# Nanobody mutations against a Parabacteroides DUF4248 domain-containing protein

The target is a DUF4248 domain-containing protein from Parabacteroides.

Target sequence: MEQKAFVIRAYGVGELAGLYNPHLSHRGAVMQLRRWINHHGILKEKLAALGYHPGIRCFTPKQVACIVEHLGEP

Starting nanobody (binder), numbered sequentially: QVQLVETGGGLVQAGGSLRLSCAASGNISSSAVMGWYRQAPGKQRELVAAIKNPLLITYADSVQGRFTISRDNAKNAVYLQMNSLTPEDTAVYFCNAIERDWSPYPKQYSYWGQGTQVTVSS

Predicted complex (target, then binder):
């Protein structure tokens, strides 16, 4: 099985969450991704500096790159 | 082909513990999400726990605090430590792995074990 690089682009919050948590419902995946962001240690602060807050609907490419840097690709 | 084999199921008294193991034959990427589902008679298969790495672990609410998932990439194995078992935990437990391929488009590949029976008696 061959894996190519994950594409850094804008993603819907539910879209990216589903990629990280393919086992969960849409709502469950979003909640789990938020928990991971909050508990990482520094990721929440770095994302906030890039405009993140829990009410956003989409991650910008810079926010996606930041998430991937700290959590790894989905 | 990847094959997943579960071991460690059995009969246990309520309040007891079991440890499930799942070994993969073949190559599974260290980036895969591995996990456990369970299915009781007459119910839908439900997620129990999933792990990609130690930072990215998910538990079902019903098992949070009682079950612990862990992974050994060198052995291509995933484990489920089940403590404080109750009769409601009785089910067939299935190992699962999901791998991704991003090119040219996102694809995901799912692998399932045959399942191992866990029975918790009161």
């Amino acid at each position: 099985m061959e894996q190519k690089a994950f594409v850094i682009r804008a993603y819907g919050v539910g879209e990216l969450a589903g990629l990280y948590n393919p086992h969960l419902s849409h709502r469950g995946a979003v909640m789990q991704l938020r928990r991971w962001i909050n508990h990482h240690g520094i990721l929440k602060e770095k994302l906030a500096a890039l405009g993140y807050h829990p009410g956003i609907r989409c991650f910008t490419p810079k926010q996606v790159a930041c998430i991937v840097e700290h959590l790894g690709e989905p | 082909q990847v094959q997943l084999v579960e071991t460690g199921g059995g009969l246990v008294q309520a309040g007891g513990s079991l440890r499930l193991s799942c070994a993969a034959s073949g190559n599974i990427s260290s980036s895969a999400v591995m996990g456990w589902y369970r299915q009781a008679p007459g119910k839908q298969r439900e997620l129990v726990a999933a792990i990609k790495n130690p930072l990215l672990i998910t538990y079902a609410d019903s098992v949070q605090g009682r079950f612990t998932i862990s992974r050994d990439n060198a052995k291509n194995a995933v484990y489920l430590q089940m403590n404080s078992l109750t009769p409601e935990d009785t089910a067939v437990y299935f190992c699962n792995a999901i791998e991704r391929d991003w090119s040219p488009y996102p694809k995901q590949y799912s692998y399932w074990g045959q399942g191992t029976q866990v029975t918790v008696s009161s």

All structures and binding effects described here are computed, and none has been measured.

## Y105D

Y105, in the binder's CDR3, has no persistent contact with the target. With aspartate there, predicted binding is stronger, and Y105D is carried forward. D105 makes no lasting contact either, so the interface does not explain the gain.

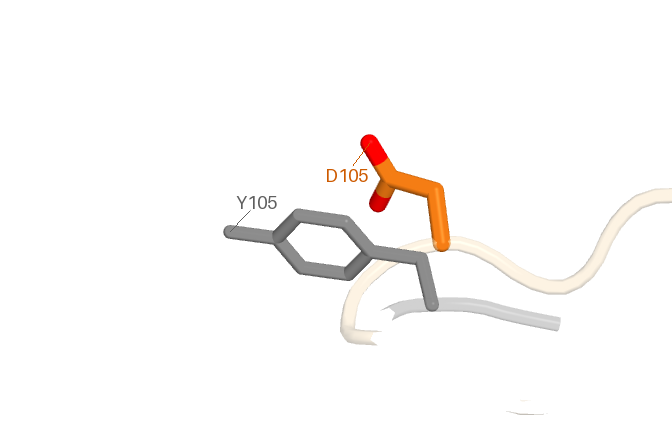
Y105D, with no target residue close enough to draw; close-ups show old side chains in gray, new ones in orange and target residues in blue. Only one of the repeated predictions is pictured each time, with dashes for its possible hydrogen bonds; only those that persist from model to model count as bonds in the text.

## D101R

D101, in CDR3, grazes target K4. The arginine mutant is predicted to bind worse than the best design so far. R101 rests against target Q3, while binder W102 loses its packing on target P74. A positive charge near K4 may be unfavorable.

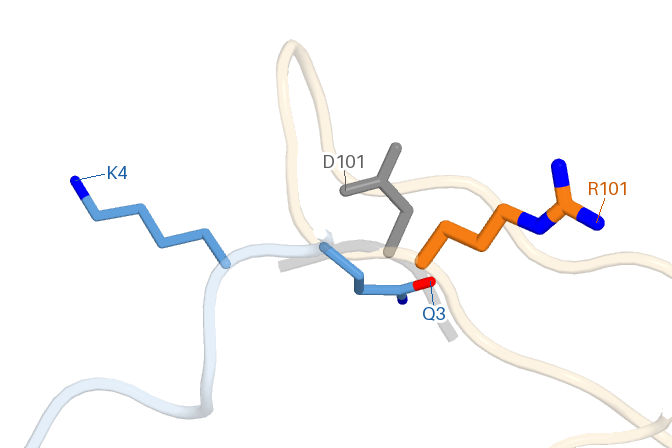
D101R with target Q3 and K4.

## L55G

L55, in CDR2, lightly touches target W36, H40, H70 and L71. Predicted binding is much weaker with glycine, and the binder has no reliable placement. Those light contacts, or leucine's restraint on the loop, may matter in this sequence.

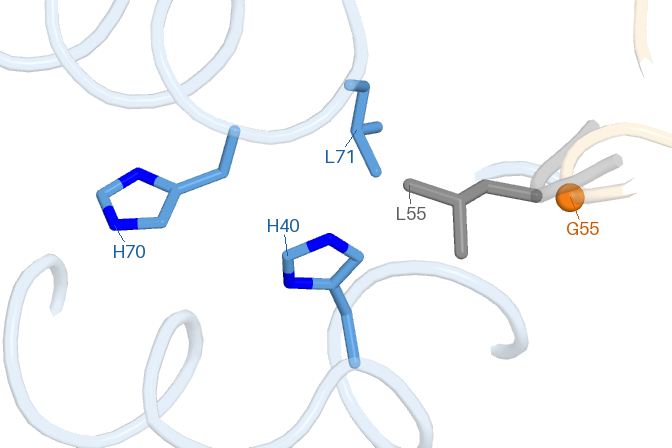
L55G with target H40, H70 and L71.

## K52Y

K52, in CDR2, hydrogen-bonds to the backbone of target E73 and P74 and packs against P74. Tyrosine is predicted to weaken binding greatly. The complex is too uncertain to assign contacts, but a rigid ring may not fit beside the target's C-terminus.

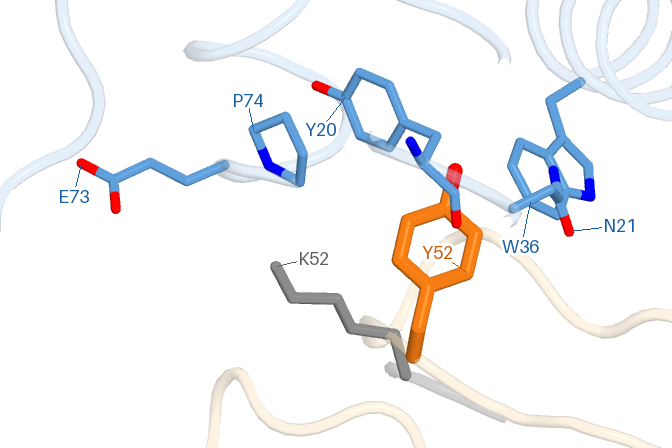
K52Y overlaid on the earlier design's pose, with target Y20, N21, W36, E73 and P74.

## L56M

L56, in CDR2, nestles against Y20, W36 and L71, from the target's helices. Methionine reduces predicted binding and leaves the binding mode uncertain. It is also hydrophobic, so this patch may prefer leucine's compact, branched shape.

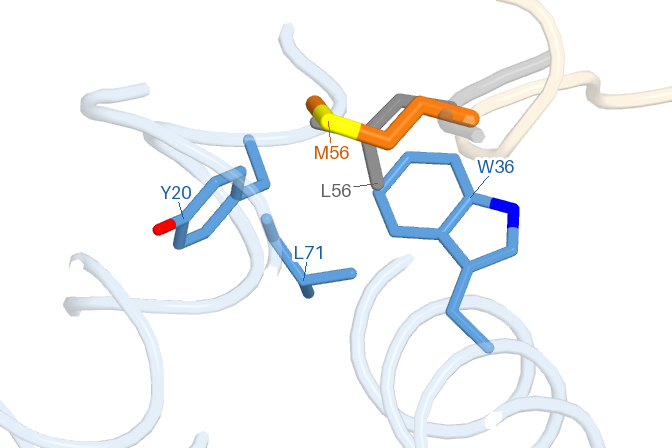
L56M with target Y20, W36 and L71.

## L56G

This mutation removes the same leucine's side chain from target Y20, W36 and L71. The mutant is predicted to bind far worse. No dependable complex emerges, plausibly because glycine leaves the hydrophobic patch uncovered.

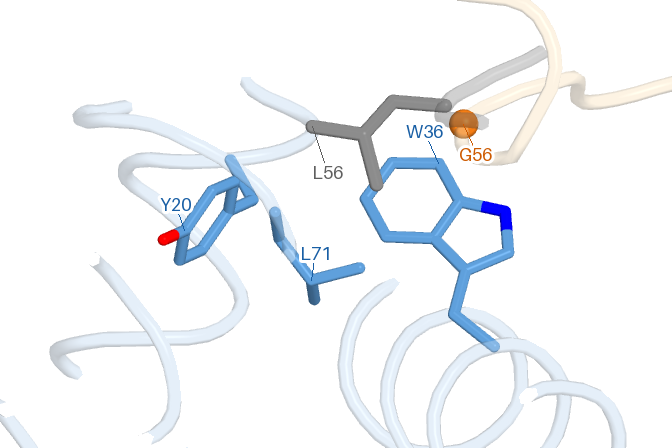
L56G with target Y20, W36 and L71.

## I57W

I57, in CDR2, hydrogen-bonds through its backbone to target W36. With tryptophan, predicted binding is sharply reduced and the binder's position is unresolved. A backbone bond does not require isoleucine, but the large indole may disturb the strand that presents it.

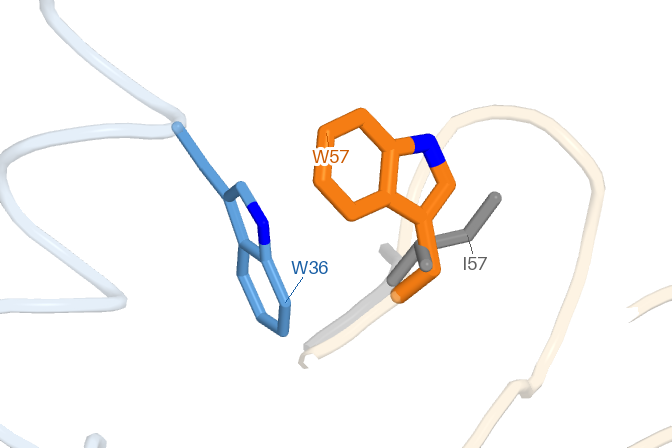
I57W with target W36.

## K52N/D101R/S110D

Binder K52 bonds to the backbone of target E73 and P74, D101 brushes target K4, and S110 in CDR3 has no regular contact. Together, the mutations are predicted to weaken binding. N52 only skims E73, and neither R101 nor D110 engages the target. D101R is unfavorable alone and may contribute, but the effects cannot be separated.

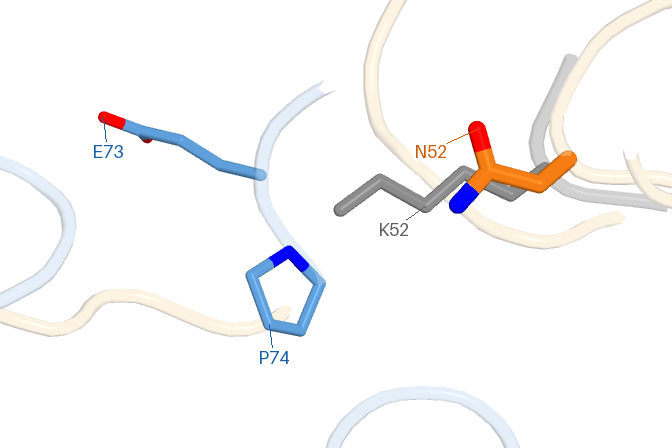
K52N with target E73 and P74.

## K52L

Leucine replaces the lysine that bonds to target E73 and P74. Predicted binding is essentially unchanged, and the best design so far keeps K52. L52 still packs against P74 without the hydrogen bonds, suggesting that neither they nor the charge are essential.

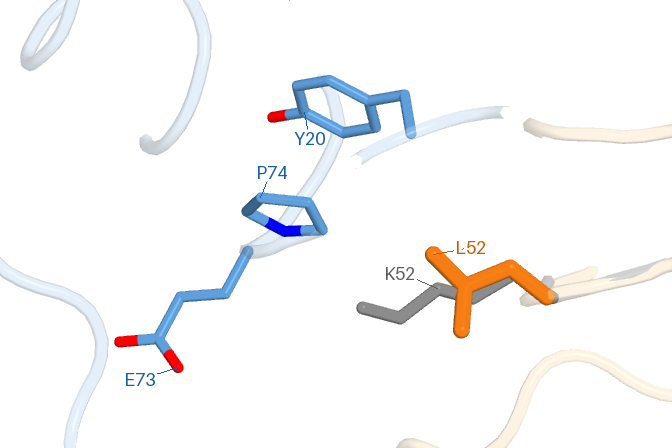
K52L with target Y20, E73 and P74.

## S31H

S31, in CDR1, just reaches target P74. The histidine mutant is predicted to bind about equally well and is not retained. H31 grazes target E73 and P74, and binder V33 gains packing on target H23, apparently to little net effect.

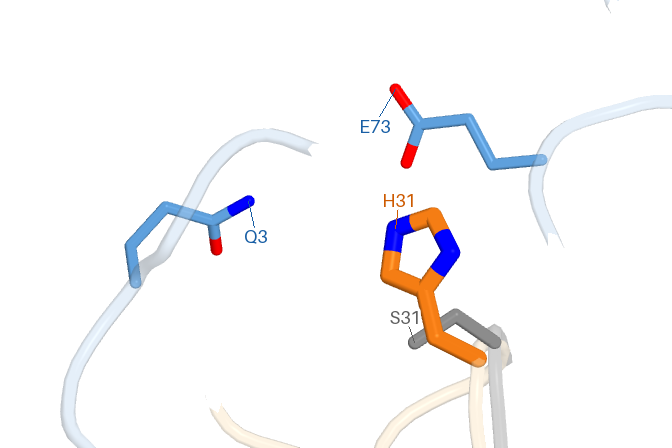
S31H with target Q3 and E73.

## R100I

In the best design so far, R100 of CDR3 only brushes target L19 and P22, although it bonds to the L19 backbone in the starting design. Predicted binding is weaker with isoleucine. I100 packs against L19, and binder V33 and Q108 gain contacts with target H23 and P22, respectively. However, binder Y37 loses its hydrogen bond and packing with H23, and K52 its bond to target E73. Arginine may help position the wider interface.

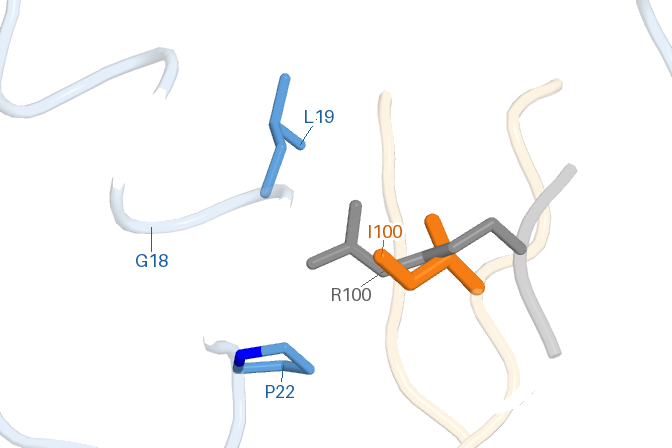
R100I with target G18, L19 and P22.

## L56Y

Tyrosine replaces the binder leucine lying against target Y20, W36 and L71. This is predicted to weaken binding severely, and no trustworthy arrangement results. With methionine and glycine also unfavorable, the patch appears to select for shape as well as hydrophobicity.

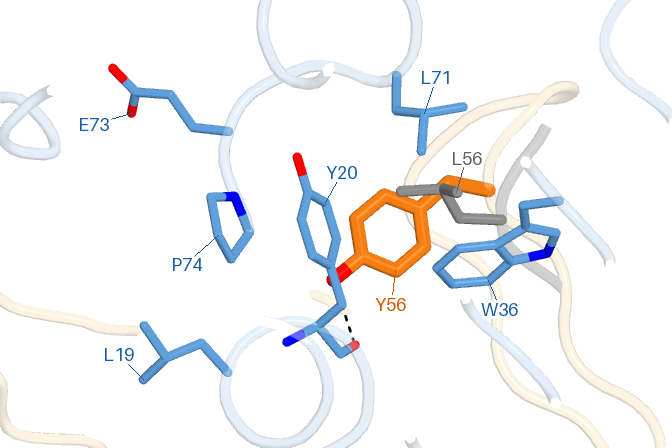
L56Y with target L19, Y20, W36, L71, E73 and P74.

## K52N/E99Q/K107E

Binder K52 holds the backbone of target E73 and P74, while E99 and K107 in CDR3 make no sustained contact. Predicted binding is improved, and all three mutations are carried forward. N52 barely reaches E73 and P74, and Q99 and E107 do not engage the target, so the contacts offer no explanation. K52N also occurs in an unfavorable combination, and no single mutation can be credited.

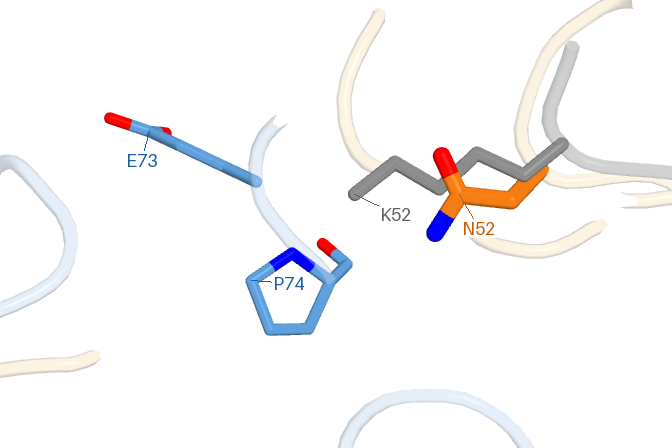
K52N with target E73 and P74.

## L55G

With K52N/E99Q/K107E now present, binder L55 lightly touches target W36, H70 and L71. This time glycine is predicted to strengthen binding, and it is kept.

G55 has no stable contact. Binder N53 trades its hydrogen bond to the backbone of target L71 for bonds to the backbone of E73 and P74, and packs against P74. Bonds from binder T58 to target N21 and from R100 to the P74 backbone disappear. Glycine may let CDR2 settle against the target's C-terminus. Its earlier, opposite effect suggests that this requires one or more of the intervening mutations.

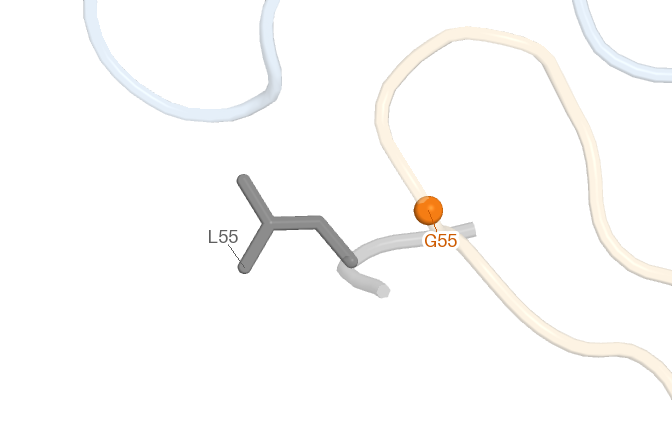
L55G, with the previous binder overlaid on the new pose and no target residue close enough to draw.

## I98Y/W102F/S103A

In CDR3, I98 packs against target P22 and H23, W102 lies on target K4 and L19, and S103 grazes target E2. The combined mutant is predicted to bind worse. Y98 keeps the same partners, F102 contacts target A5, F6, L19 and P74, A103 brushes K4, and binder R100 gains packing on P22. The altered ring sizes may fit less well despite these contacts, but no mutation is tested alone.

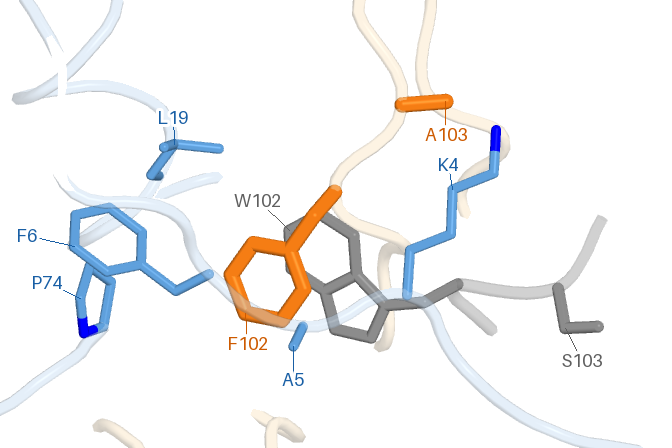
W102F/S103A, with the previous binder overlaid on the new pose, beside target K4, A5, F6, L19 and P74.

## S31I

Binder S31 now has no consistent target contact. With isoleucine, predicted binding is stronger, and S31I is carried forward. I31 also stays off the target, but binder W102 gains packing on target A5, and binder P106 on target L19. The benefit may be indirect, through the positioning of CDR3.

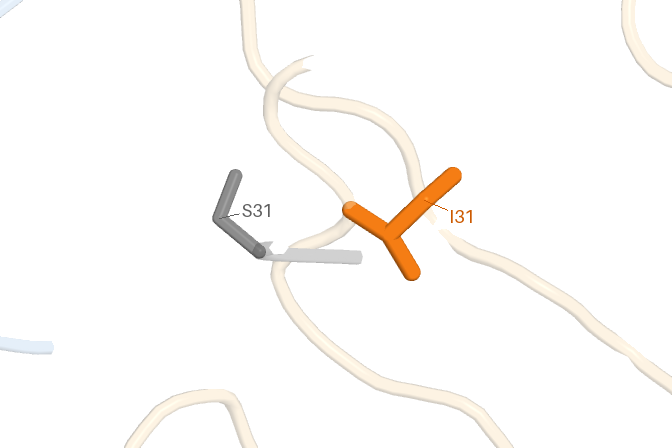
S31I, with no target residue close enough to draw.

## R100V

Binder R100 now hydrogen-bonds to the backbone of target L19 and packs against that residue. Predicted binding is far weaker with valine. V100 contacts target P22 instead, binder N53 loses its bond to target E73, and W102 leaves target A5. Like isoleucine, valine lacks arginine's reach and hydrogen-bond donors, and both mutants lose contacts beyond CDR3, consistent with a positioning role for R100.

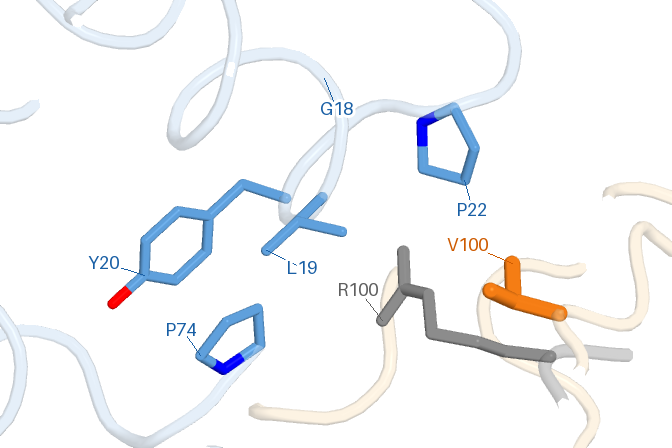
R100V with target G18, L19, Y20, P22 and P74.

## Final design and target preferences

The best design overall carries S31I/K52N/L55G/E99Q/Y105D/K107E. It is predicted to bind far better than the starting nanobody, with a confidently modelled interface.

Final sequence: QVQLVETGGGLVQAGGSLRLSCAASGNISSIAVMGWYRQAPGKQRELVAAINNPGLITYADSVQGRFTISRDNAKNAVYLQMNSLTPEDTAVYFCNAIQRDWSPDPEQYSYWGQGTQVTVSS

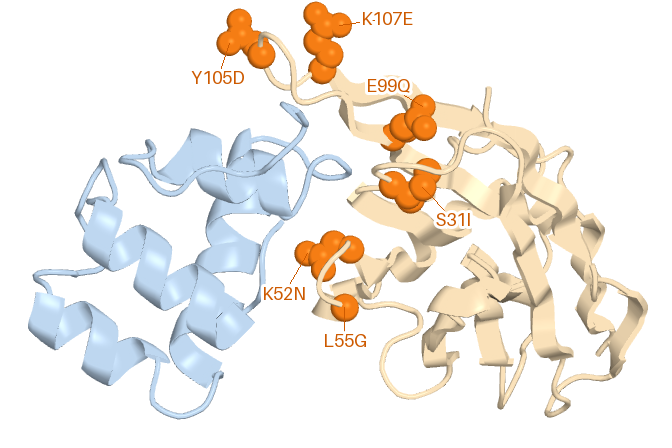
The final complex, with the target in pale blue, the binder in pale orange and side chains that differ from the start as orange spheres.

The predictions favor leucine at binder position 56, against target Y20, W36 and L71, and arginine at 100, bonded to the target's L19 backbone. Every replacement tried at either position reduces predicted binding.

Around them, the favored CDR2 uses small polar side chains to bind the target's backbone, with N52 reaching Y20 and N53 reaching E73. Binder P54 packs against target Y20 and G72 to P74. The target's P22 and H23 are covered by the aliphatic binder residues V33, L47, A50 and I98, together with Q108. Binder W102 spreads its ring over target K4, A5, F6 and L19, with P106 also on L19. These roles rest mainly on modelled contacts.

The predictions disfavor tyrosine at binder position 52, tryptophan at 57, arginine at 101 and the I98Y/W102F/S103A combination. They favor glycine at 55 only once K52N/E99Q/K107E is present. They also favor I31 and D105, which make no lasting target contact, so positions outside the interface deserve attention too.